Client: The target is a cytochrome c oxidase subunit from Theria.

Target sequence: LLESAMSNYSTPPFDPRFPNQNQTRNCYQNFLDFHRCTKIMKRRGKDSSPCDYYRKVYHSLCPLSWVQRWTDQIREGTFPGKI

Starting minibinder: SVEEAVRIILEVARRSPRARRNIEYLFENHPEYSLHALILKAAYIALLYMPPGSPAARRLREDILEIRRIRREAREYARRRRNQ

Computed backbone of the complex, before any changes:
């Protein structure tokens, strides 16, 4: 159902239809920056609103399927990037 | 807000099986689109199934403008990072 697509996530297989490496790098970096930023702000006991800009950027740039996959990996502890 | 747009779109899909089918097709067939791009396209679909000028349609059109602004700002931010 649409609710699943808009809020519930599953990890899709790699999709080679996204060949633009510069957009891919910007997408991934902002995903990382968001999660690193929120981790730092939580550790410092600070409001994480400064991190919201990274979230807006990657929600605008990243294929939804990639965000779903990476978010699942973070939750499961299998995400390969350093956060 | 993006969240309000999603609520309105889902209500339209609940009330109109044809709207729901069109929106589901969009999501199923475009895994390459970003979340904000999919929501924006779904909002335009939902407007086709709403009374024109209803309060919900007016609100959704306002939310569309906000989502477009967020996307424009995100693209400009990404452009500046490429140039650095």
């Amino acid at each position: 159902l649409l609710e699943s697509a808009m809020s519930n996530y599953s990890t899709p297989p790699f999709d080679p239809r996204f060949p633009n490496q510069n957009q891919t790098r910007n997408c991934y970096q902002n995903f990382l920056d968001f999660h690193r930023c929120t981790k730092i702000m939580k550790r410092r006991g600070k409001d994480s609103s400064p991190c919201d800009y990274y979230r807006k950027v990657y929600h605008s740039l990243c294929p939804l399927s990639w965000v779903q996959r990476w978010t699942d990996q973070i939750r499961e502890g299998t995400f390969p990037g350093k956060i | 807000s993006v969240e309000e747009a999603v609520r309105i779109i889902l209500e339209v899909a609940r009330r109109s099986p044809r709207a729901r089918r069109n929106i589901e097709y969009l999501f199923e067939n475009h895994p390459e689109y970003s979340l904000h791009a999919l929501i924006l396209k779904a909002a335009y679909i939902a407007l086709l199934y709403m009374p024109p000028g209803s309060p919900a349609a007016r609100r959704l059109r306002e939310d569309i403008l906000e989502i477009r602004r967020i996307r424009r700002e995100a693209r400009e931010y990404a452009r500046r990072r490429r140039n650095q």

Consultant: All the structures and binding outcomes discussed here are computed predictions, not measurements.

Client: What does V6E+R20K do, in the binder's first and second helices?

Consultant: The starting design has no reliable placement on the target, so V6 and R20 have no contacts to assign. The predicted effect is positive, and this design becomes the incumbent. E6 grazes target M6, while K20 has no lasting contact. That explains little, and neither substitution can be credited alone.

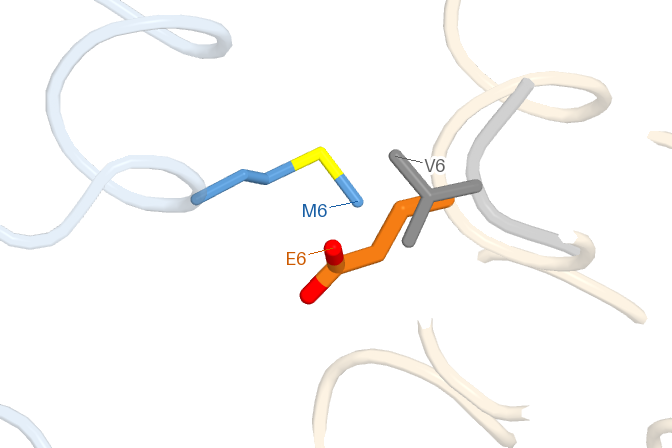
V6E beside target M6, with the old side chain gray, the new one orange and target residues blue. These views use one predicted model apiece and draw its polar contacts as dashes; the text follows the consensus of the predictions, so the two can differ.

Client: What about S34F+Y77N?

Consultant: Binder S34, in a loop, rests on target S60 and hydrogen-bonds to its backbone. Y77, in helix 4, lies against target V57. By the model, this design is far less likely to bind, and it has no dependable pose. Losing either the serine's hydroxyl or the tyrosine's ring could be responsible.

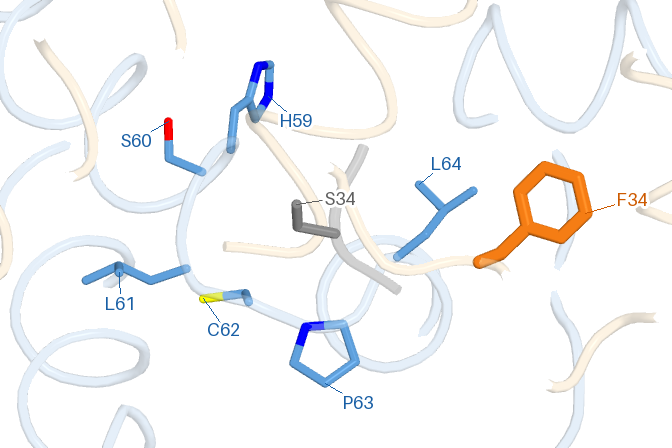
S34F overlaid on the earlier pose, with target H59 through L64.

Client: And I23T+E24Y, in helix 2?

Consultant: I23 sits against target L2, and E24 brushes target L1 and L2. The predicted effect is strongly negative, leaving the placement uncertain. Threonine offers less hydrophobic surface and tyrosine removes a charge, but their effects cannot be separated.

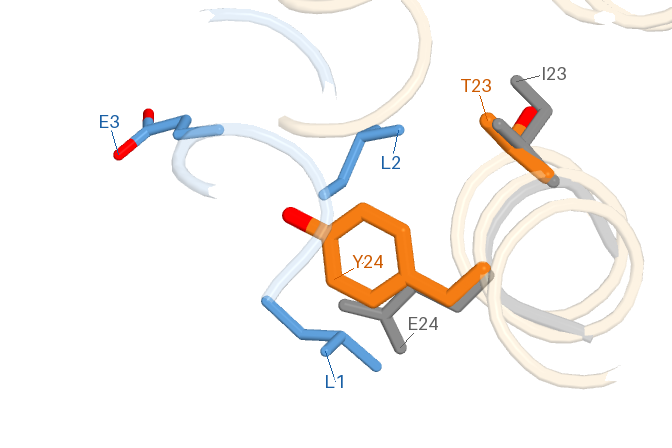
I23T+E24Y overlaid on the earlier pose, with target L1, L2 and E3.

Client: How does A78L fare?

Consultant: A78, in helix 4, touches target N26. With leucine, the model finds binding much less likely and settles on no pose. The interface, as this incumbent arranges it, may not readily take the extra bulk.

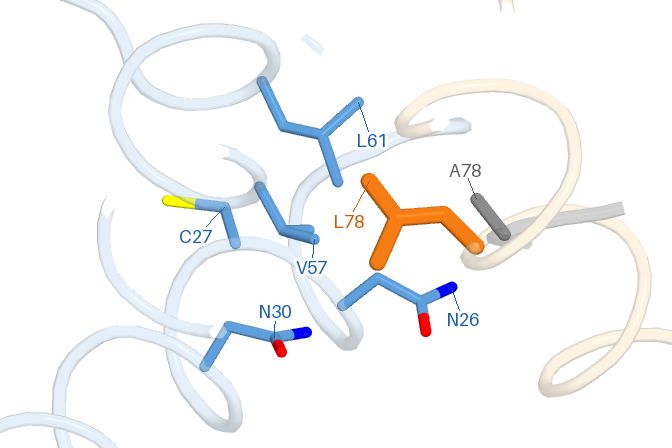
A78L overlaid on the earlier pose, with target N26, C27, N30, V57 and L61.

Client: And A78M?

Consultant: This replaces the same alanine against target N26, and the predicted effect is again strongly negative. No clear pose emerges, so methionine's flexibility apparently does not offset its size in this design.

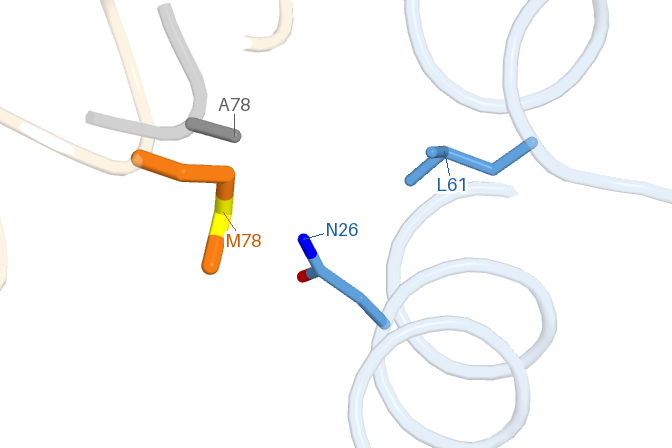
A78M with target N26 and L61.

Client: What happens with R81A, a turn further along?

Consultant: R81 only skims target N26. Even so, the design is far less likely to bind, by the model, and cannot be placed reliably. So light a contact hardly explains this, though the lost charge may matter.

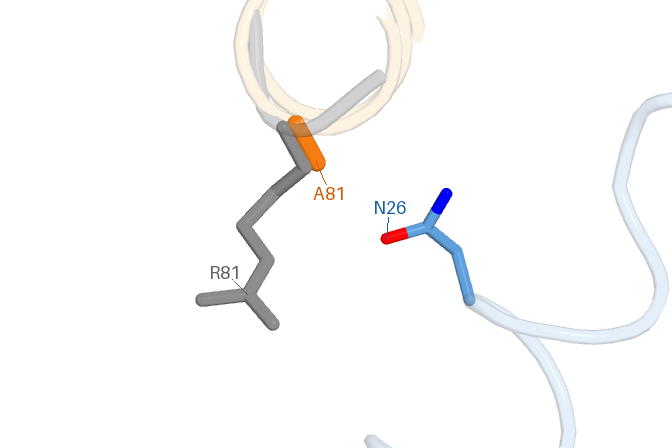
R81A overlaid on the earlier pose, with target N26.

Client: What does S34F do alone?

Consultant: It removes the serine that hydrogen-bonds to the backbone of target S60. The predicted effect is strongly negative, with no settled pose, so S34F does harm without Y77N. Phenylalanine cannot make that side-chain bond and probably crowds the site.

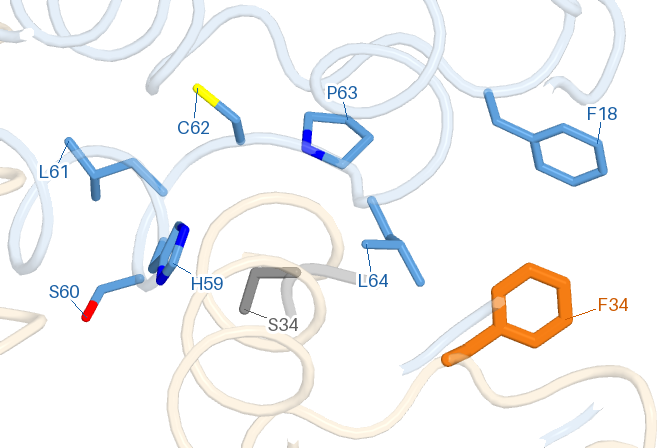
S34F overlaid on the earlier pose, with target F18 and H59 through L64.

Client: And L10N, in helix 1?

Consultant: L10 leans on target L2 and E3. Binding becomes much less likely, by the model, and the placement is unresolved. Asparagine is polar and a poor helix former, so it may disturb both that packing and the helix.

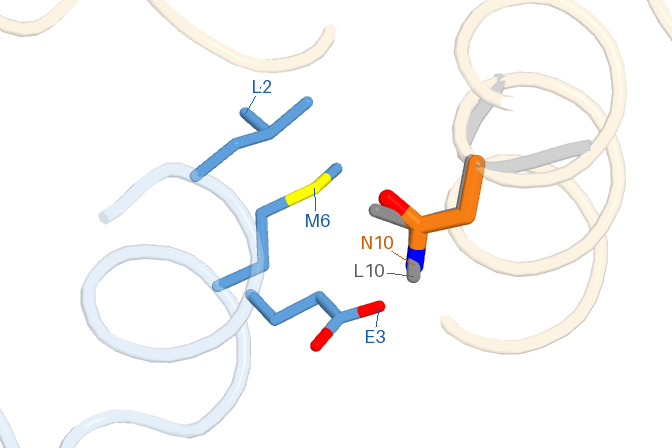
L10N overlaid on the earlier pose, with target L2, E3 and M6.

Client: How about H36S+I70S?

Consultant: H36, in helix 3, nestles against target H59 and S60, with a backbone-to-backbone hydrogen bond to the first and a hydrogen bond to the second. I70, in helix 4, meets target K56. The predicted effect is large and negative, with no trustworthy pose. Serine is probably too small to preserve the packing at one or both sites.

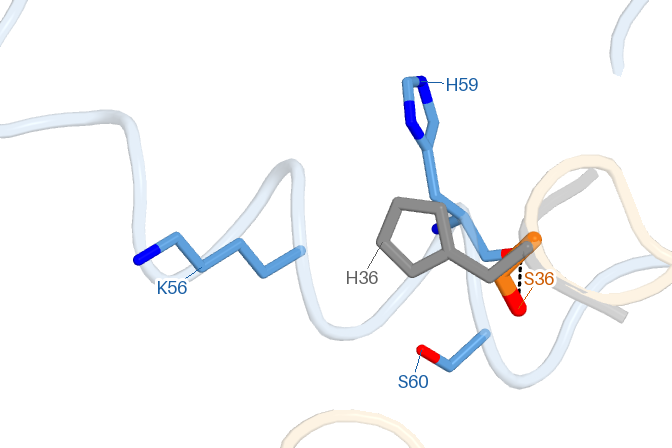
H36S with target K56, H59 and S60.

Client: What does I9E do?

Consultant: I9, in helix 1, has no persistent contact with the target. The model nevertheless makes this design far less likely to bind and cannot place it. The contacts give no explanation, but a charge at a hydrophobic position could unsettle the binder's own fold.

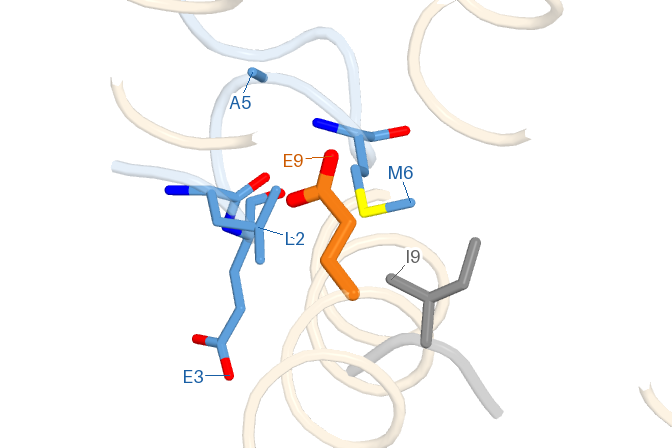
I9E overlaid on the earlier pose, with target L2, E3, A5 and M6.

Client: And H36S+Y77F?

Consultant: H36 engages target H59 and S60, and Y77 rests on target V57. The predicted effect is strongly negative, and the pose becomes uncertain. Both designs containing H36S fare badly, which casts suspicion on it, but neither isolates it, and the tyrosine's hydroxyl may also matter.

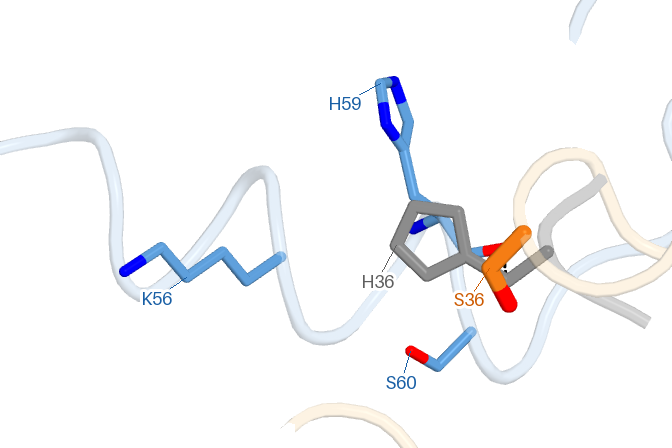
H36S with target K56, H59 and S60.

Client: What about A74V, in helix 4?

Consultant: A74 lies against target V57. By the model, the valine design is much less likely to bind and lacks a clear pose. Valine's branched side chain may be too wide here, and it suits helices less well than alanine.

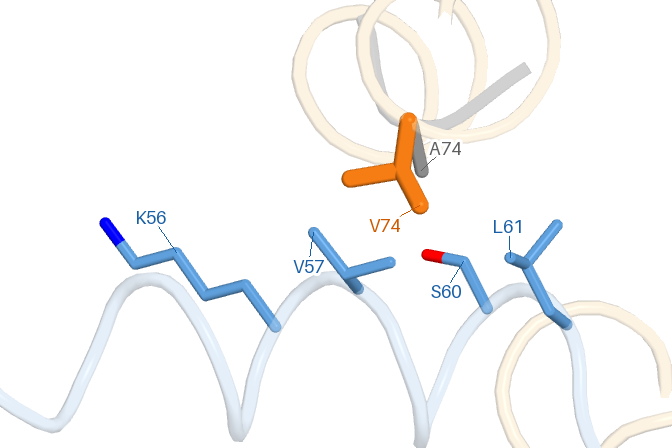
A74V overlaid on the earlier pose, with target K56, V57, S60 and L61.

Client: And Y33M, in the loop?

Consultant: The backbone of Y33 hydrogen-bonds to that of target L64. The predicted effect is strongly positive, making this design the incumbent. M33 keeps the same bond, so the contacts do not explain the gain. A slimmer, more flexible side chain may help the loop settle against the target.

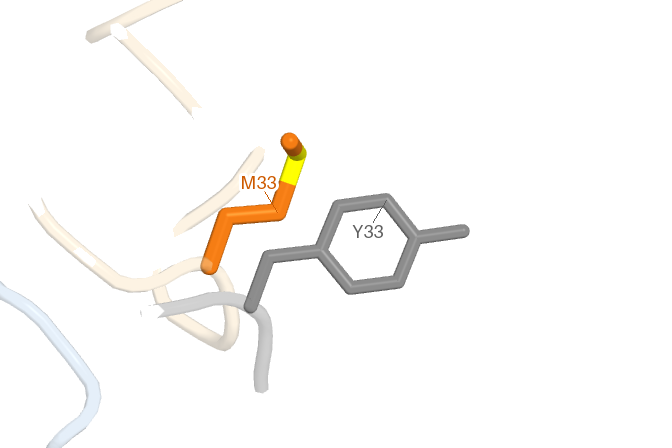
Y33M, with no target residue near enough to be drawn.

Client: What does E6V+Y25F do?

Consultant: In the incumbent, neither E6 nor Y25, in helix 2, steadily touches the target. The design is less likely to bind, by the model, so the incumbent stays. Neither new residue holds a contact either, although binder F27 now meets target A5 and binder R81 meets target N26. Added contacts need not mean a better design, and the lost polar groups may count for more.

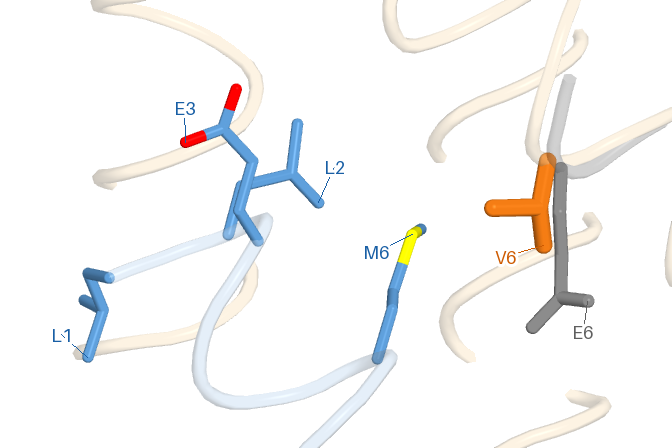
E6V with target L1, L2, E3 and M6.

Client: How does S34L fare?

Consultant: S34 still rests on target S60 and bonds to its backbone. The predicted effect is strongly negative, with no reliable placement. Leucine, like phenylalanine, adds bulk and removes the hydroxyl, which suggests this position needs a small hydrogen-bonding side chain.

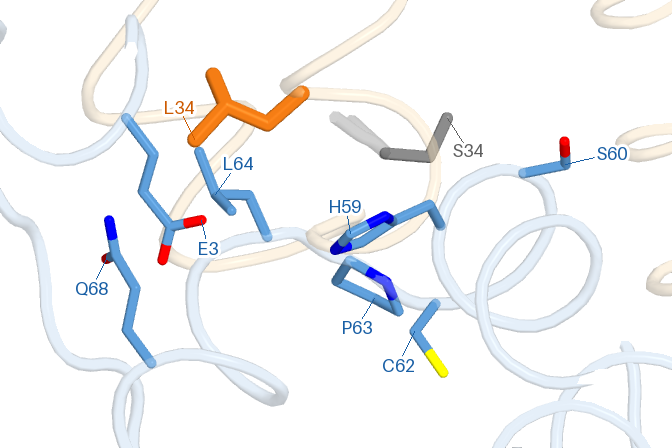
S34L overlaid on the earlier pose, with target E3, H59, S60, C62, P63, L64 and Q68.

Client: And A78L on the present incumbent?

Consultant: Here A78 touches target N26 and makes a backbone hydrogen bond to target N22. This design is more likely to bind, by the model, and becomes the incumbent. L78 keeps both contacts and also reaches target Q23 and L61. Binder Y77 gains packing against target N26 and L61 and a hydrogen bond to N30, while binder A74 loses touch with L61.

The earlier A78L design differs only in lacking Y33M, so the effect of leucine depends on position 33. Perhaps the altered loop seats helix 4 where a larger side chain fits.

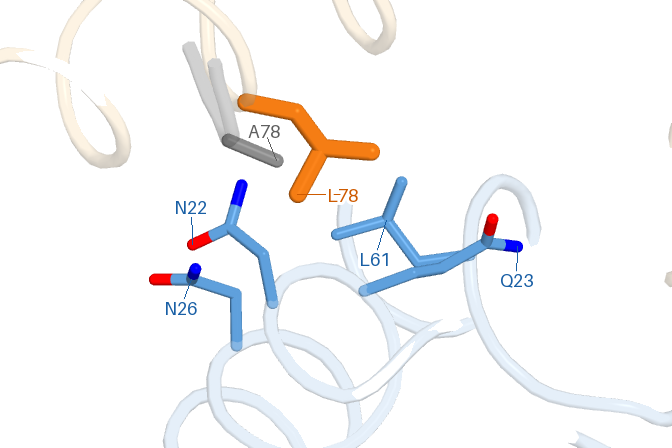
A78L with target N22, Q23, N26 and L61.

Client: Which design is best overall?

Consultant: The one carrying V6E+R20K+Y33M+A78L. By the model, it is far more likely to bind than the start, and its interface is confidently predicted.

Final sequence: SVEEAERIILEVARRSPRAKRNIEYLFENHPEMSLHALILKAAYIALLYMPPGSPAARRLREDILEIRRIRREAREYLRRRRNQ

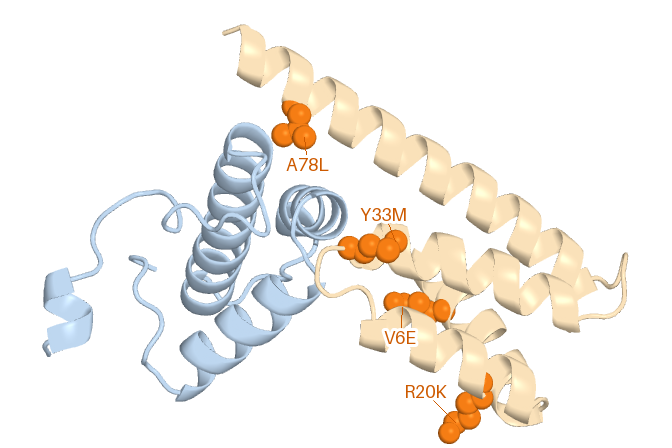
The whole final complex, with the target pale blue, the binder pale orange and side chains that differ from the start as orange spheres.

Client: What does this target want from a binder?

Consultant: The predictions favor two contact areas. In one, binder residues 33 to 36 follow the target between H59 and L64, held by backbone hydrogen bonds from M33, L35 and H36. Methionine is preferred over tyrosine at 33, and a small, polar serine at 34. Histidine at 36 looks worth keeping, while hydrophobic F27, L35 and L38 gather around target L64.

In the other, helix 4 sets I70 against target K56, and Y77 offers a ring to target N26, V57 and L61 and a hydrogen bond to N30. Leucine is favored at 78 once M33 is present, with arginine kept at 81.

The predictions argue against bulk at 34. Judging from designs that still carry Y33, they also disfavor valine at 74, larger residues at 78, and polar replacements for I9 or L10, even though those two lie outside the final interface.